# A nanobody against the helical face of a Vibrio ANR regulator

The target is an ANR family transcriptional regulator from the Vibrio harveyi group, or possibly one domain of it.

Target sequence: MKSKTYVELAKHAGQAEREGRWQDAYQFWSLAQQNASGNHTDNAWAERRALFCQHRIPKPNPIVAKLKTYFFNKSYRHDQ

Starting nanobody (VHH): EVQLVESGGGLVQAGGSLRLSCVASGIDLSGHMLAWYRQPPGNERDWVATIFGGITIYADSVKGRFTVSRDNAKNTLYLQMNSLEPEDTATYYCWDHTHRIWGQGTLVTVSS

Folding the sequences together gives this model.
């Protein structure tokens, strides 16, 4: 049987998914997984949904991220 | 060193109130998904409440009696516990789900 905790957290995860809030959905699914209470099916489902949501979180372009880090560090070090 | 330190536990009579605090050092809790869990003596750890963004969520057993909140300026998570019952007796743990860190726990004992 599904834990009431799991169901409540999964409900919030699903809402975040439907709203395109992928980072939030990932956090709710991974917390739901932690609270699956030994239910193997629920644990596996939450894991798969968490992974799905994680892959949809926008990732910075590696080159742009590297350049931003370089320029930030150069500017920031002058202040410190 | 990242640490979560709970405080405010103790012995209280049934019907009483306690306020638990969880202070973080080494990280900023702002924007994190935070939770309270409790472990009754000889039992498994049970989820109590979660706070994330503007959302608070409670286990059915504590709804209406417990309130989770945070003070970002003090880097502190709170649990206000009212109308305490003997079955609320447990070690209470704070959990930062975003950073995957447990506190060390604070014991709450509710006597008849």
């Amino acid at each position: 049987m599904k834990s009431k905790t799991y169901v409540e957290l999964a409900k919030h995860a699903g809402q975040a998914e439907r709203e395109g809030r992928w980072q939030d959905a990932y956090q709710f699914w991974s917390l739901a997984q932690q609270n699956a209470s030994g239910n193997h099916t629920d644990n596996a489902w939450a894991e798969r949904r968490a992974l799905f949501c994680q892959h949809r979180i926008p990732k910075p372009n590696p080159i742009v991220a590297k350049l931003k880090t370089y320029f930030f560090n150069k500017s920031y070090r002058h202040d410190q | 060193e990242v640490q979560l330190v709970e405080s405010g536990g103790g012995l209280v009579q049934a019907g009483g109130s306690l306020r638990l605090s969880c202070v973080a050092s080494g990280i900023d809790l702002s924007g994190h998904m935070l939770a309270w869990y409790r472990q009754p003596p000889g039992n498994e750890r049970d989820w109590v409440a979660t706070i994330f963004g503007g959302i608070t969520i409670y286990a059915d057993s504590v709804k209406g009696r417990f309130t989770v909140s945070r003070d970002n300026a003090k880097n502190t998570l709170y649990l206000q516990m009212n109308s305490l019952e003997p079955e609320d007796t447990a070690t209470y743990y704070c959990w930062d789900h975003t950073h995957r860190i447990w506190g060390q726990g604070t014991l709450v004992t509710v006597s008849s």

The site is mostly helical. On the target, Leu9, Phe28 and Leu31 offer hydrophobic surface, bordered by Glu8 and His12 and by a polar run of Asp24, Gln27, Ser30, Gln34 and Asn35. The nanobody starts with Met33, Thr50 and Phe52 over the middle, Ile57 against target Glu8 and His12, and CDR3 along the polar run. Numbering is sequential along each chain and follows no antibody scheme.

All structures and outcomes here are computed, and none has been measured. Each mutant is built on the current lead and compared with it, and every substitution is in the nanobody.

## CDR3 and CDR2 along the Asp24–Gln34 helix

The mutant Trp95→Thr/His97→Phe is predicted to be strongly affinity-lowering. In CDR3, Trp95 rests against target Gln34, while His97 lies across Gln27, Ser30 and Leu31, hydrogen bonding to Ser30 and the helix backbone. The mutant cannot be placed reliably. Phenylalanine cannot make those bonds and threonine covers much less surface than tryptophan, so either could be responsible.

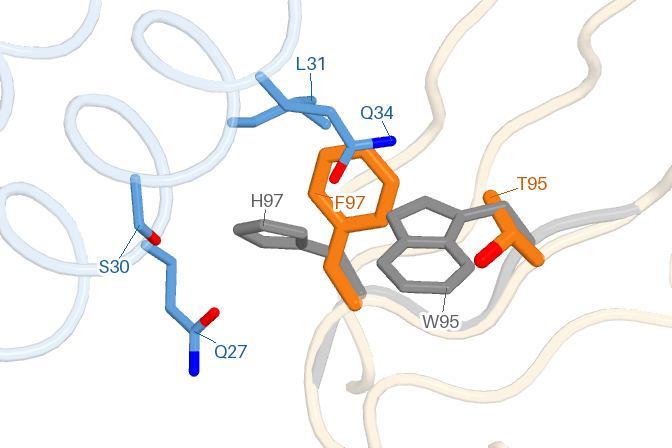
Trp95→Thr/His97→Phe overlaid on the earlier pose near Gln27, Ser30, Leu31 and Gln34, with old side chains gray, new ones orange and target residues blue. Here and below, any dashes link polar atoms that lie close in one sampled model; some don't hold up in repeat predictions, and the text doesn't count them.

Consider Phe52→Pro/Trp95→Phe, which is expected to worsen binding greatly. Phe52, in CDR2, covers target Asp24, Gln27 and Phe28, and no dependable complex emerges once it and Trp95 change. Proline may distort the loop, while the smaller ring at 95 may fit Gln34 less well.

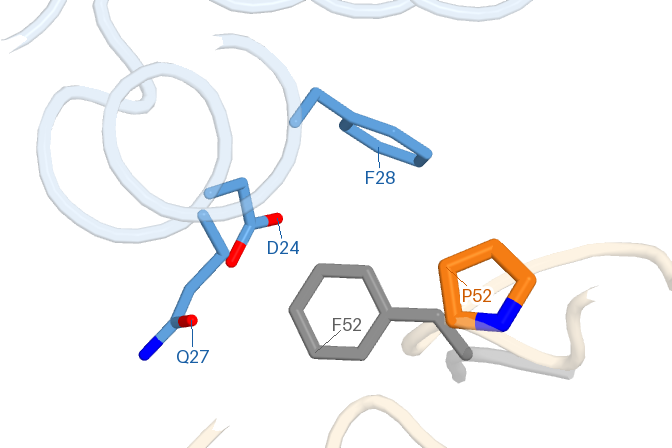
Phe52→Pro overlaid on the earlier pose beside target Asp24, Gln27 and Phe28.

As a result of Leu29→Ile/Phe52→Val, much of the predicted affinity is lost. Leu29, in CDR1, has no lasting contact with the target, so the missing ring at 52 is the more obvious suspect. With no trustworthy pose, though, I cannot exclude an effect of Ile29 on loop shape.

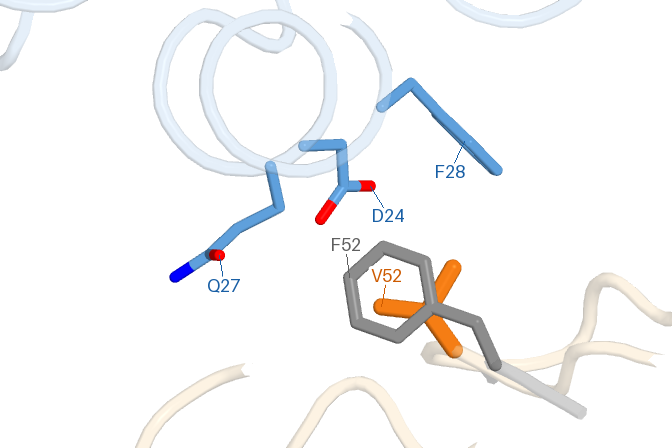
Phe52→Val with target Asp24, Gln27 and Phe28.

From what the model says, His97→Arg/Thr98→Asp likely diminishes binding severely. It leaves the binding mode unresolved. Thr98 only grazes target Gln27, whereas His97 sits close against the helix, where a long arginine may not fit. Both substitutions also bring charge to an uncharged stretch.

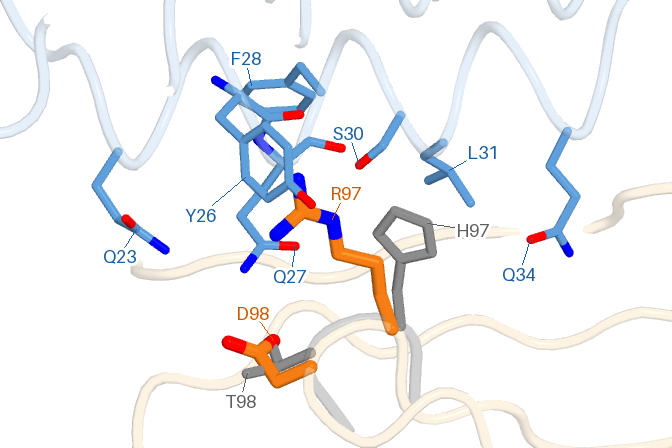
His97→Arg/Thr98→Asp overlaid on the earlier pose near target Gln27, Ser30 and Leu31.

In the Phe52→Tyr/Gly53→Ser mutant, predicted recognition of the target is better. Tyr52 keeps the ring's packing and adds a hydrogen bond to target Asp24, whose carboxylate is a natural partner for a hydroxyl. Ser53 brushes Asp24, where glycine had no steady contact. These gains presumably outweigh the loss of the bonds from His97 to the target's Gln27 backbone and from Arg100 to its Ser30. Both substitutions enter the current lead.

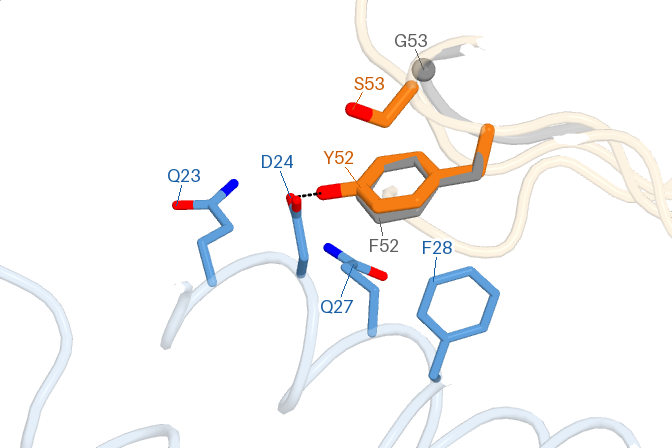
Phe52→Tyr/Gly53→Ser near target Asp24, Gln27 and Phe28, with the old binder overlaid on the new pose.

## The hydrophobic center and Asp24

With Met33→Asp/His97→Ser in place, the modelled binder falls far short of the current lead. Met33, in CDR1, lies on target Gln27, Phe28 and Leu31, a largely greasy spot where burying a carboxylate should be costly. Serine may also be too short to replace His97 against Ser30 and Leu31. No convincing pose is available to distinguish these explanations.

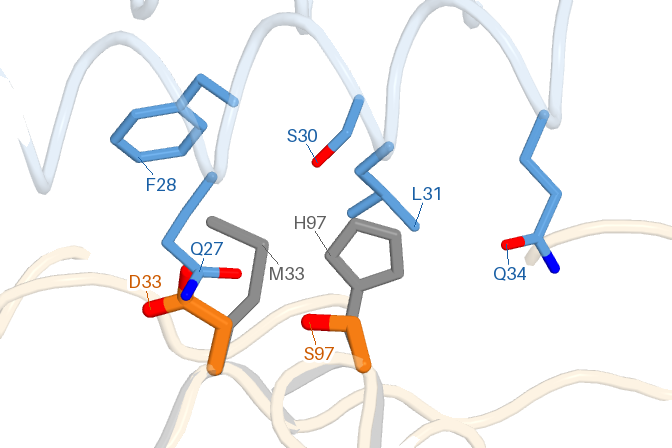
Met33→Asp/His97→Ser overlaid on the earlier pose near target Gln27, Phe28, Ser30 and Leu31.

The mutant Tyr52→Val/Arg100→Lys is computed to be strongly affinity-lowering. Val52 retains target Phe28 but gives up Gln27 and Asp24, hydrogen bond included. Lys100 loses arginine's glancing contact with Tyr26 and Ser30. In the framework, Trp47 gains packing on target Glu8, but Asp60 also approaches that carboxylate, so repulsion may compound the thinner interface.

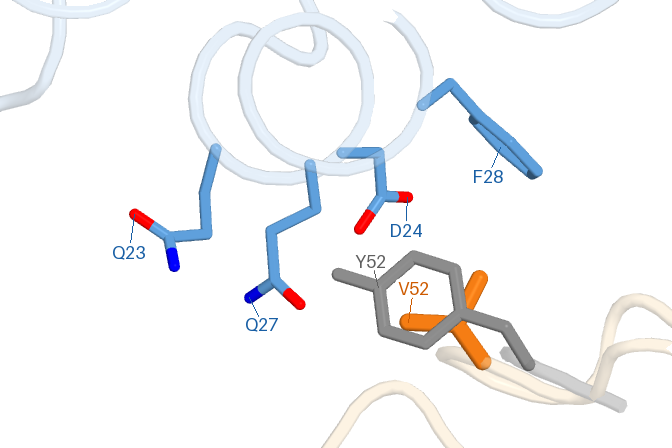
Tyr52→Val with target Gln23, Asp24, Gln27 and Phe28.

Consider Thr50→Arg/Ser53→Arg, which the model expects to worsen binding sharply. Thr50 sits against target Leu31, and Ser53 at the edge of Asp24. Arginine at 53 could in principle pair with that acid, but no reliable complex forms. My guess is that a bulky cation is hard to accommodate over Leu31.

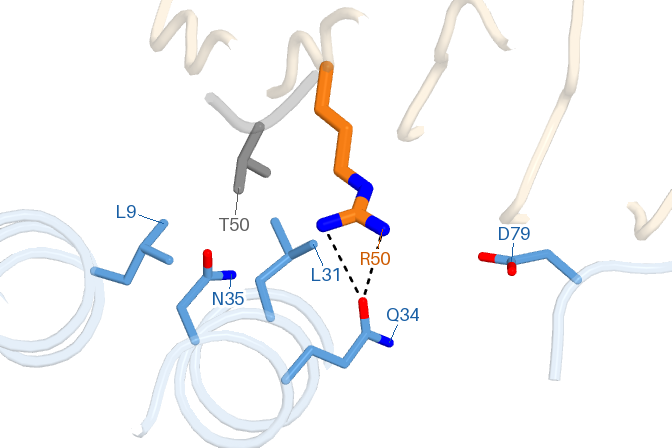
Thr50→Arg near target Leu9, Leu31, Gln34 and Asn35.

As a result of Tyr52→Arg/Trp95→Gly, computed affinity drops steeply. Tyr52 both packs and hydrogen bonds at target Asp24, as Trp95 does at Gln34 in this lead. The mutant finds no settled position. Any attraction between arginine and Asp24 apparently cannot make up for removing both aromatic side chains.

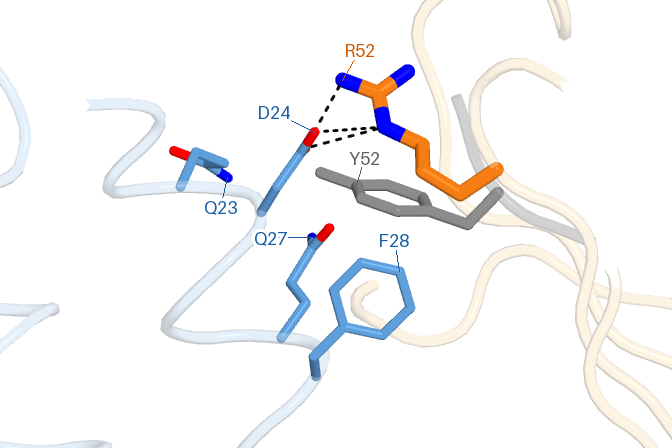
Tyr52→Arg with target Gln23, Asp24, Gln27 and Phe28.

According to the model, Tyr52→His/Ile55→Thr likely diminishes binding a great deal. His52 still bonds to target Asp24 and meets Phe28, but loses Gln27. Nearby in CDR2, Ile55 packs against Phe28, whereas Thr55 merely skims His12. A bond to Asp24 is therefore not sufficient, and I suspect that reduced hydrophobic cover on Phe28 matters.

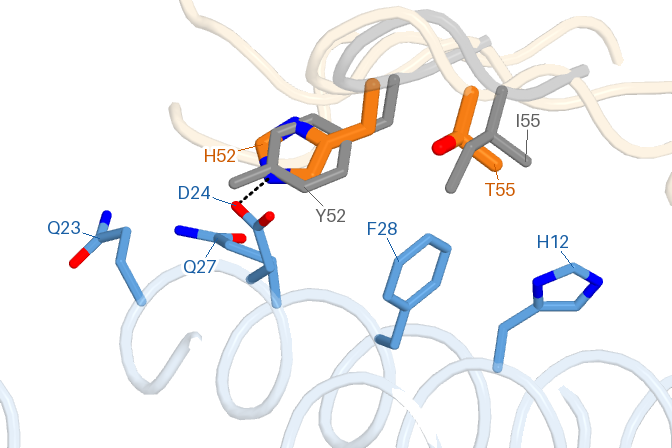
Tyr52→His/Ile55→Thr with target His12, Asp24, Gln27 and Phe28.

In the Tyr52→Ala/Ser53→Thr mutant, modelled recognition is poorer. Neither new residue holds a contact, so the tyrosine's packing and its bond to target Asp24 disappear. Ile55 picks up target His12, and His97 regains packing and a backbone bond at Gln27, which may explain why this decline is milder than the preceding ones.

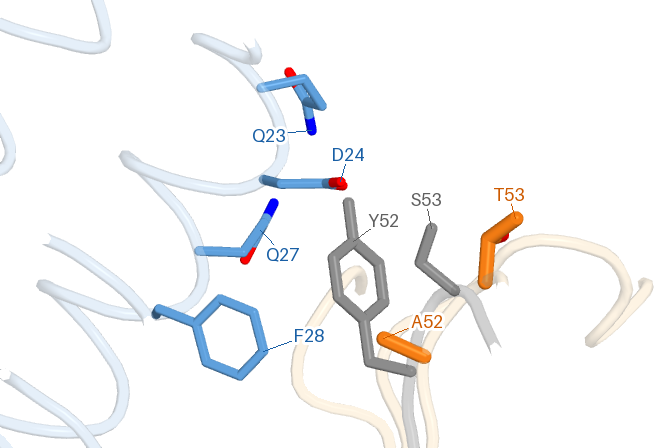
Tyr52→Ala/Ser53→Thr with target Gln23, Asp24, Gln27 and Phe28.

With Met33→Ala/Tyr52→Val in place, the binder is predicted to outbind the current lead. Ala33 keeps only target Gln27, releasing Phe28 and Leu31, and Val52 packs on Asp24 and Phe28. Ser53 takes over the hydrogen bond to Asp24. Framework Lys63 gains a salt bridge to target Glu8 and His97 packs on Gln27 again, although Thr50 eases off Leu31.

Valine at 52 fared badly in both mutants that retained Met33. Shrinking the two together may let the surfaces settle differently, but those mutants carried other substitutions, so this remains an inference. Ala33 and Val52 are carried forward.

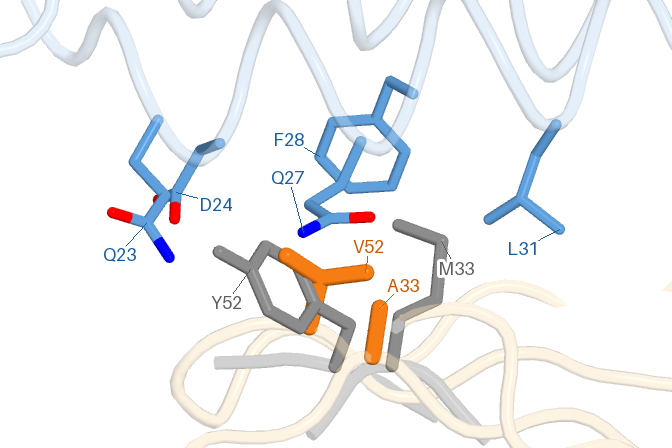
Met33→Ala/Tyr52→Val with target Asp24, Gln27, Phe28 and Leu31.

The mutant Val52→Ile/Ser53→Asp is predicted to be heavily affinity-lowering. It has no credible pose. Aspartate replaces the hydroxyl that bonds to target Asp24 with a like charge, which should repel it, and isoleucine's extra carbon might crowd Val52's place against Asp24 and Phe28.

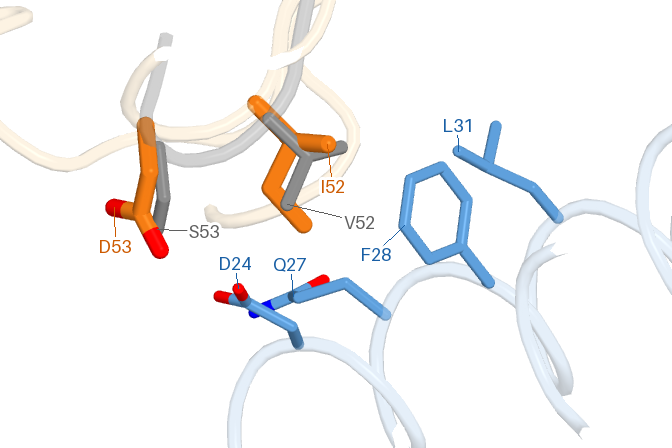
Val52→Ile/Ser53→Asp overlaid on the earlier pose near target Asp24, Gln27 and Phe28.

Consider Thr50→Leu/Val52→Asp, which is computed to worsen binding considerably. The nanobody adopts a different pose. Leu50 packs on target Phe28, which threonine only brushed, while Asp52 leaves Asp24 and Phe28 to hydrogen bond with His12 and form a salt bridge with Arg21. These attractive contacts may simply reflect a carboxylate escaping an acidic, hydrophobic spot at the expense of the original fit.

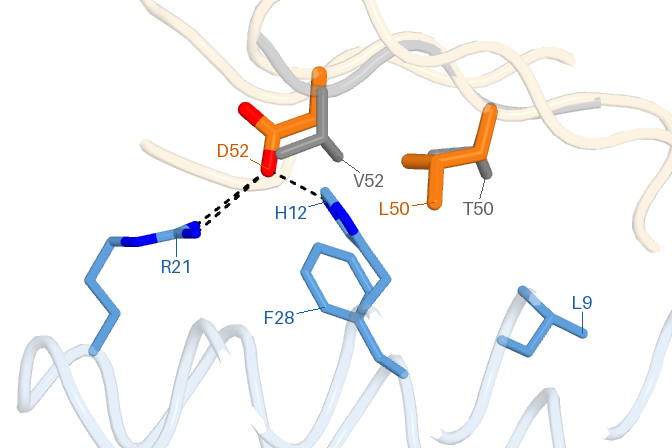
Thr50→Leu/Val52→Asp near target Leu9, His12, Arg21 and Phe28, with the old binder overlaid on the new pose.

As a result of Ser53→Asp/Arg100→Gly, a large share of the predicted affinity is lost. The model cannot seat this mutant with confidence. Arg100 has only marginal contact with target Tyr26 and Ser30, though glycine could loosen CDR3. This is another poor result with Asp53, consistent with repulsion from target Asp24.

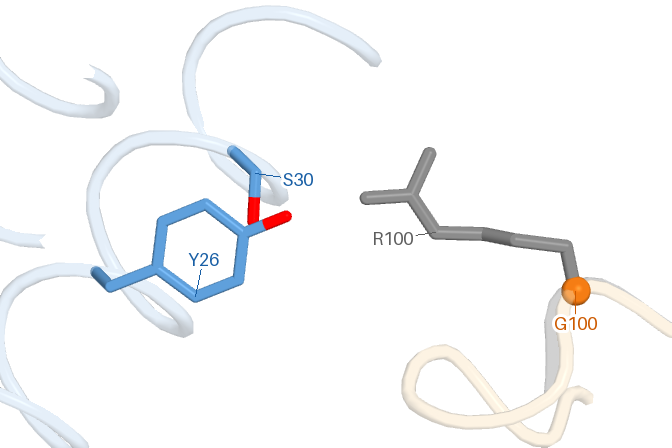
Arg100→Gly overlaid on the earlier pose beside target Tyr26 and Ser30.

## The polar flanks at Glu8, His12 and Gln27

From what the model says, Ile57→Ser/His97→Asn likely enhances binding. In CDR2, Ile57 packs on target Leu9, His12 and Phe28. Ser57 keeps His12 and hydrogen bonds to both it and Glu8. Asn97 retains histidine's bond to Ser30 and packing on Leu31, but trades the backbone bond at Leu31 for bonds to Gln27's backbone and side chain. Its compact amide, both donor and acceptor, seems suited to this polar stretch.

Thr98 now also bonds to target Gln27, Trp47 packs on Glu8 and Thr50 returns to Leu31, while the Lys63 salt bridge is lost. Both substitutions join the current lead, and their contributions cannot be separated.

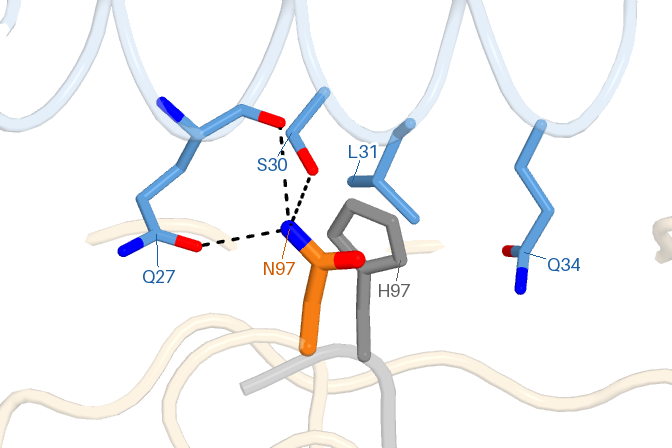
His97→Asn with target Gln27, Ser30, Leu31 and Gln34.

In the Gly31→Phe/Ser57→Val mutant, predicted recognition is essentially unchanged. Phe31, in CDR1, only grazes target Gln23, as glycine did. Val57 exchanges serine's hydrogen bonds for packing on Glu8, His12 and Phe28. Val52 gains target Gln27, and Trp47 loses Glu8. Packing and hydrogen bonding appear to trade about evenly here, and the current lead stands.

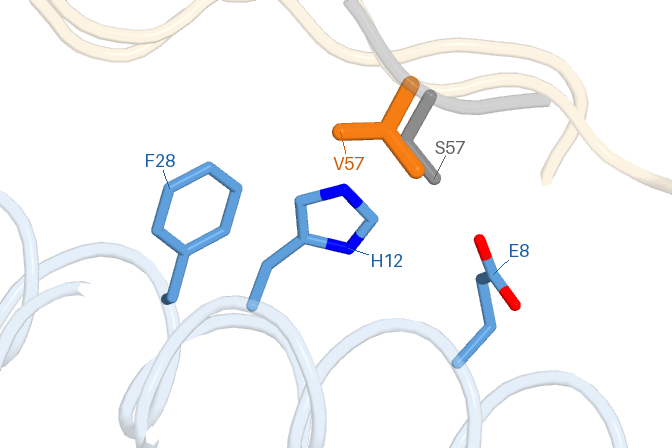
Ser57→Val with target Glu8, His12 and Phe28.

## What this target wants

The best design is Met33→Ala/Phe52→Val/Gly53→Ser/Ile57→Ser/His97→Asn. It is predicted to bind far better than the starting nanobody, with a confidently modelled interface.

Final sequence: EVQLVESGGGLVQAGGSLRLSCVASGIDLSGHALAWYRQPPGNERDWVATIVSGITSYADSVKGRFTVSRDNAKNTLYLQMNSLEPEDTATYYCWDNTHRIWGQGTLVTVSS

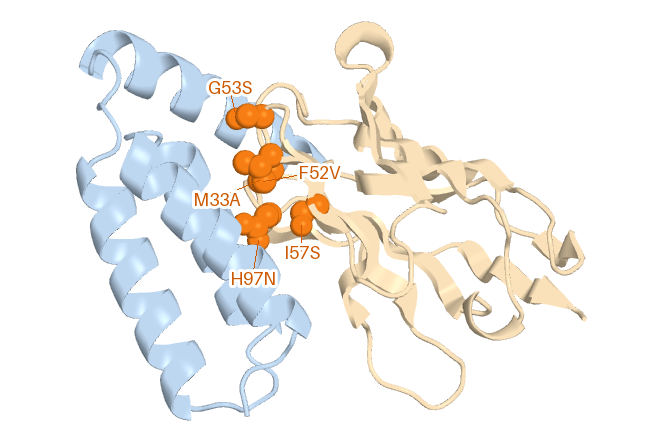
The final complex, with the target pale blue, the binder pale orange and side chains that differ from the start as orange spheres.

The predictions favor compact, uncharged side chains at the center: Ala33 on target Gln27, Thr50 on Leu31, and Val52 with Ile55 on Phe28. Position 52 depends on its company, since tyrosine works alongside Met33 and valine alongside Ala33. Both improved arrangements offer target Asp24 a hydroxyl, from Tyr52 or Ser53.

Around that center, the models favor neutral hydrogen-bonding groups. Asn97 and Thr98 engage target Gln27, with Asn97 and Arg100 bonding to Ser30. Position 57, facing Glu8 and His12, appears to accept serine or valine. Trp95 on target Gln34 is worth keeping, as are two untested framework residues, Tyr37 at Gln34 and Asn35, and Trp47 over Thr5, Glu8 and Leu9.

Although every substitution was tested with a partner, the predictions consistently disfavor mutants that replace Trp95 or put a charge at binder positions 33, 50, 52, 53 or 97. Above all, they argue against an acid facing target Asp24 or lying over Phe28 and Leu31.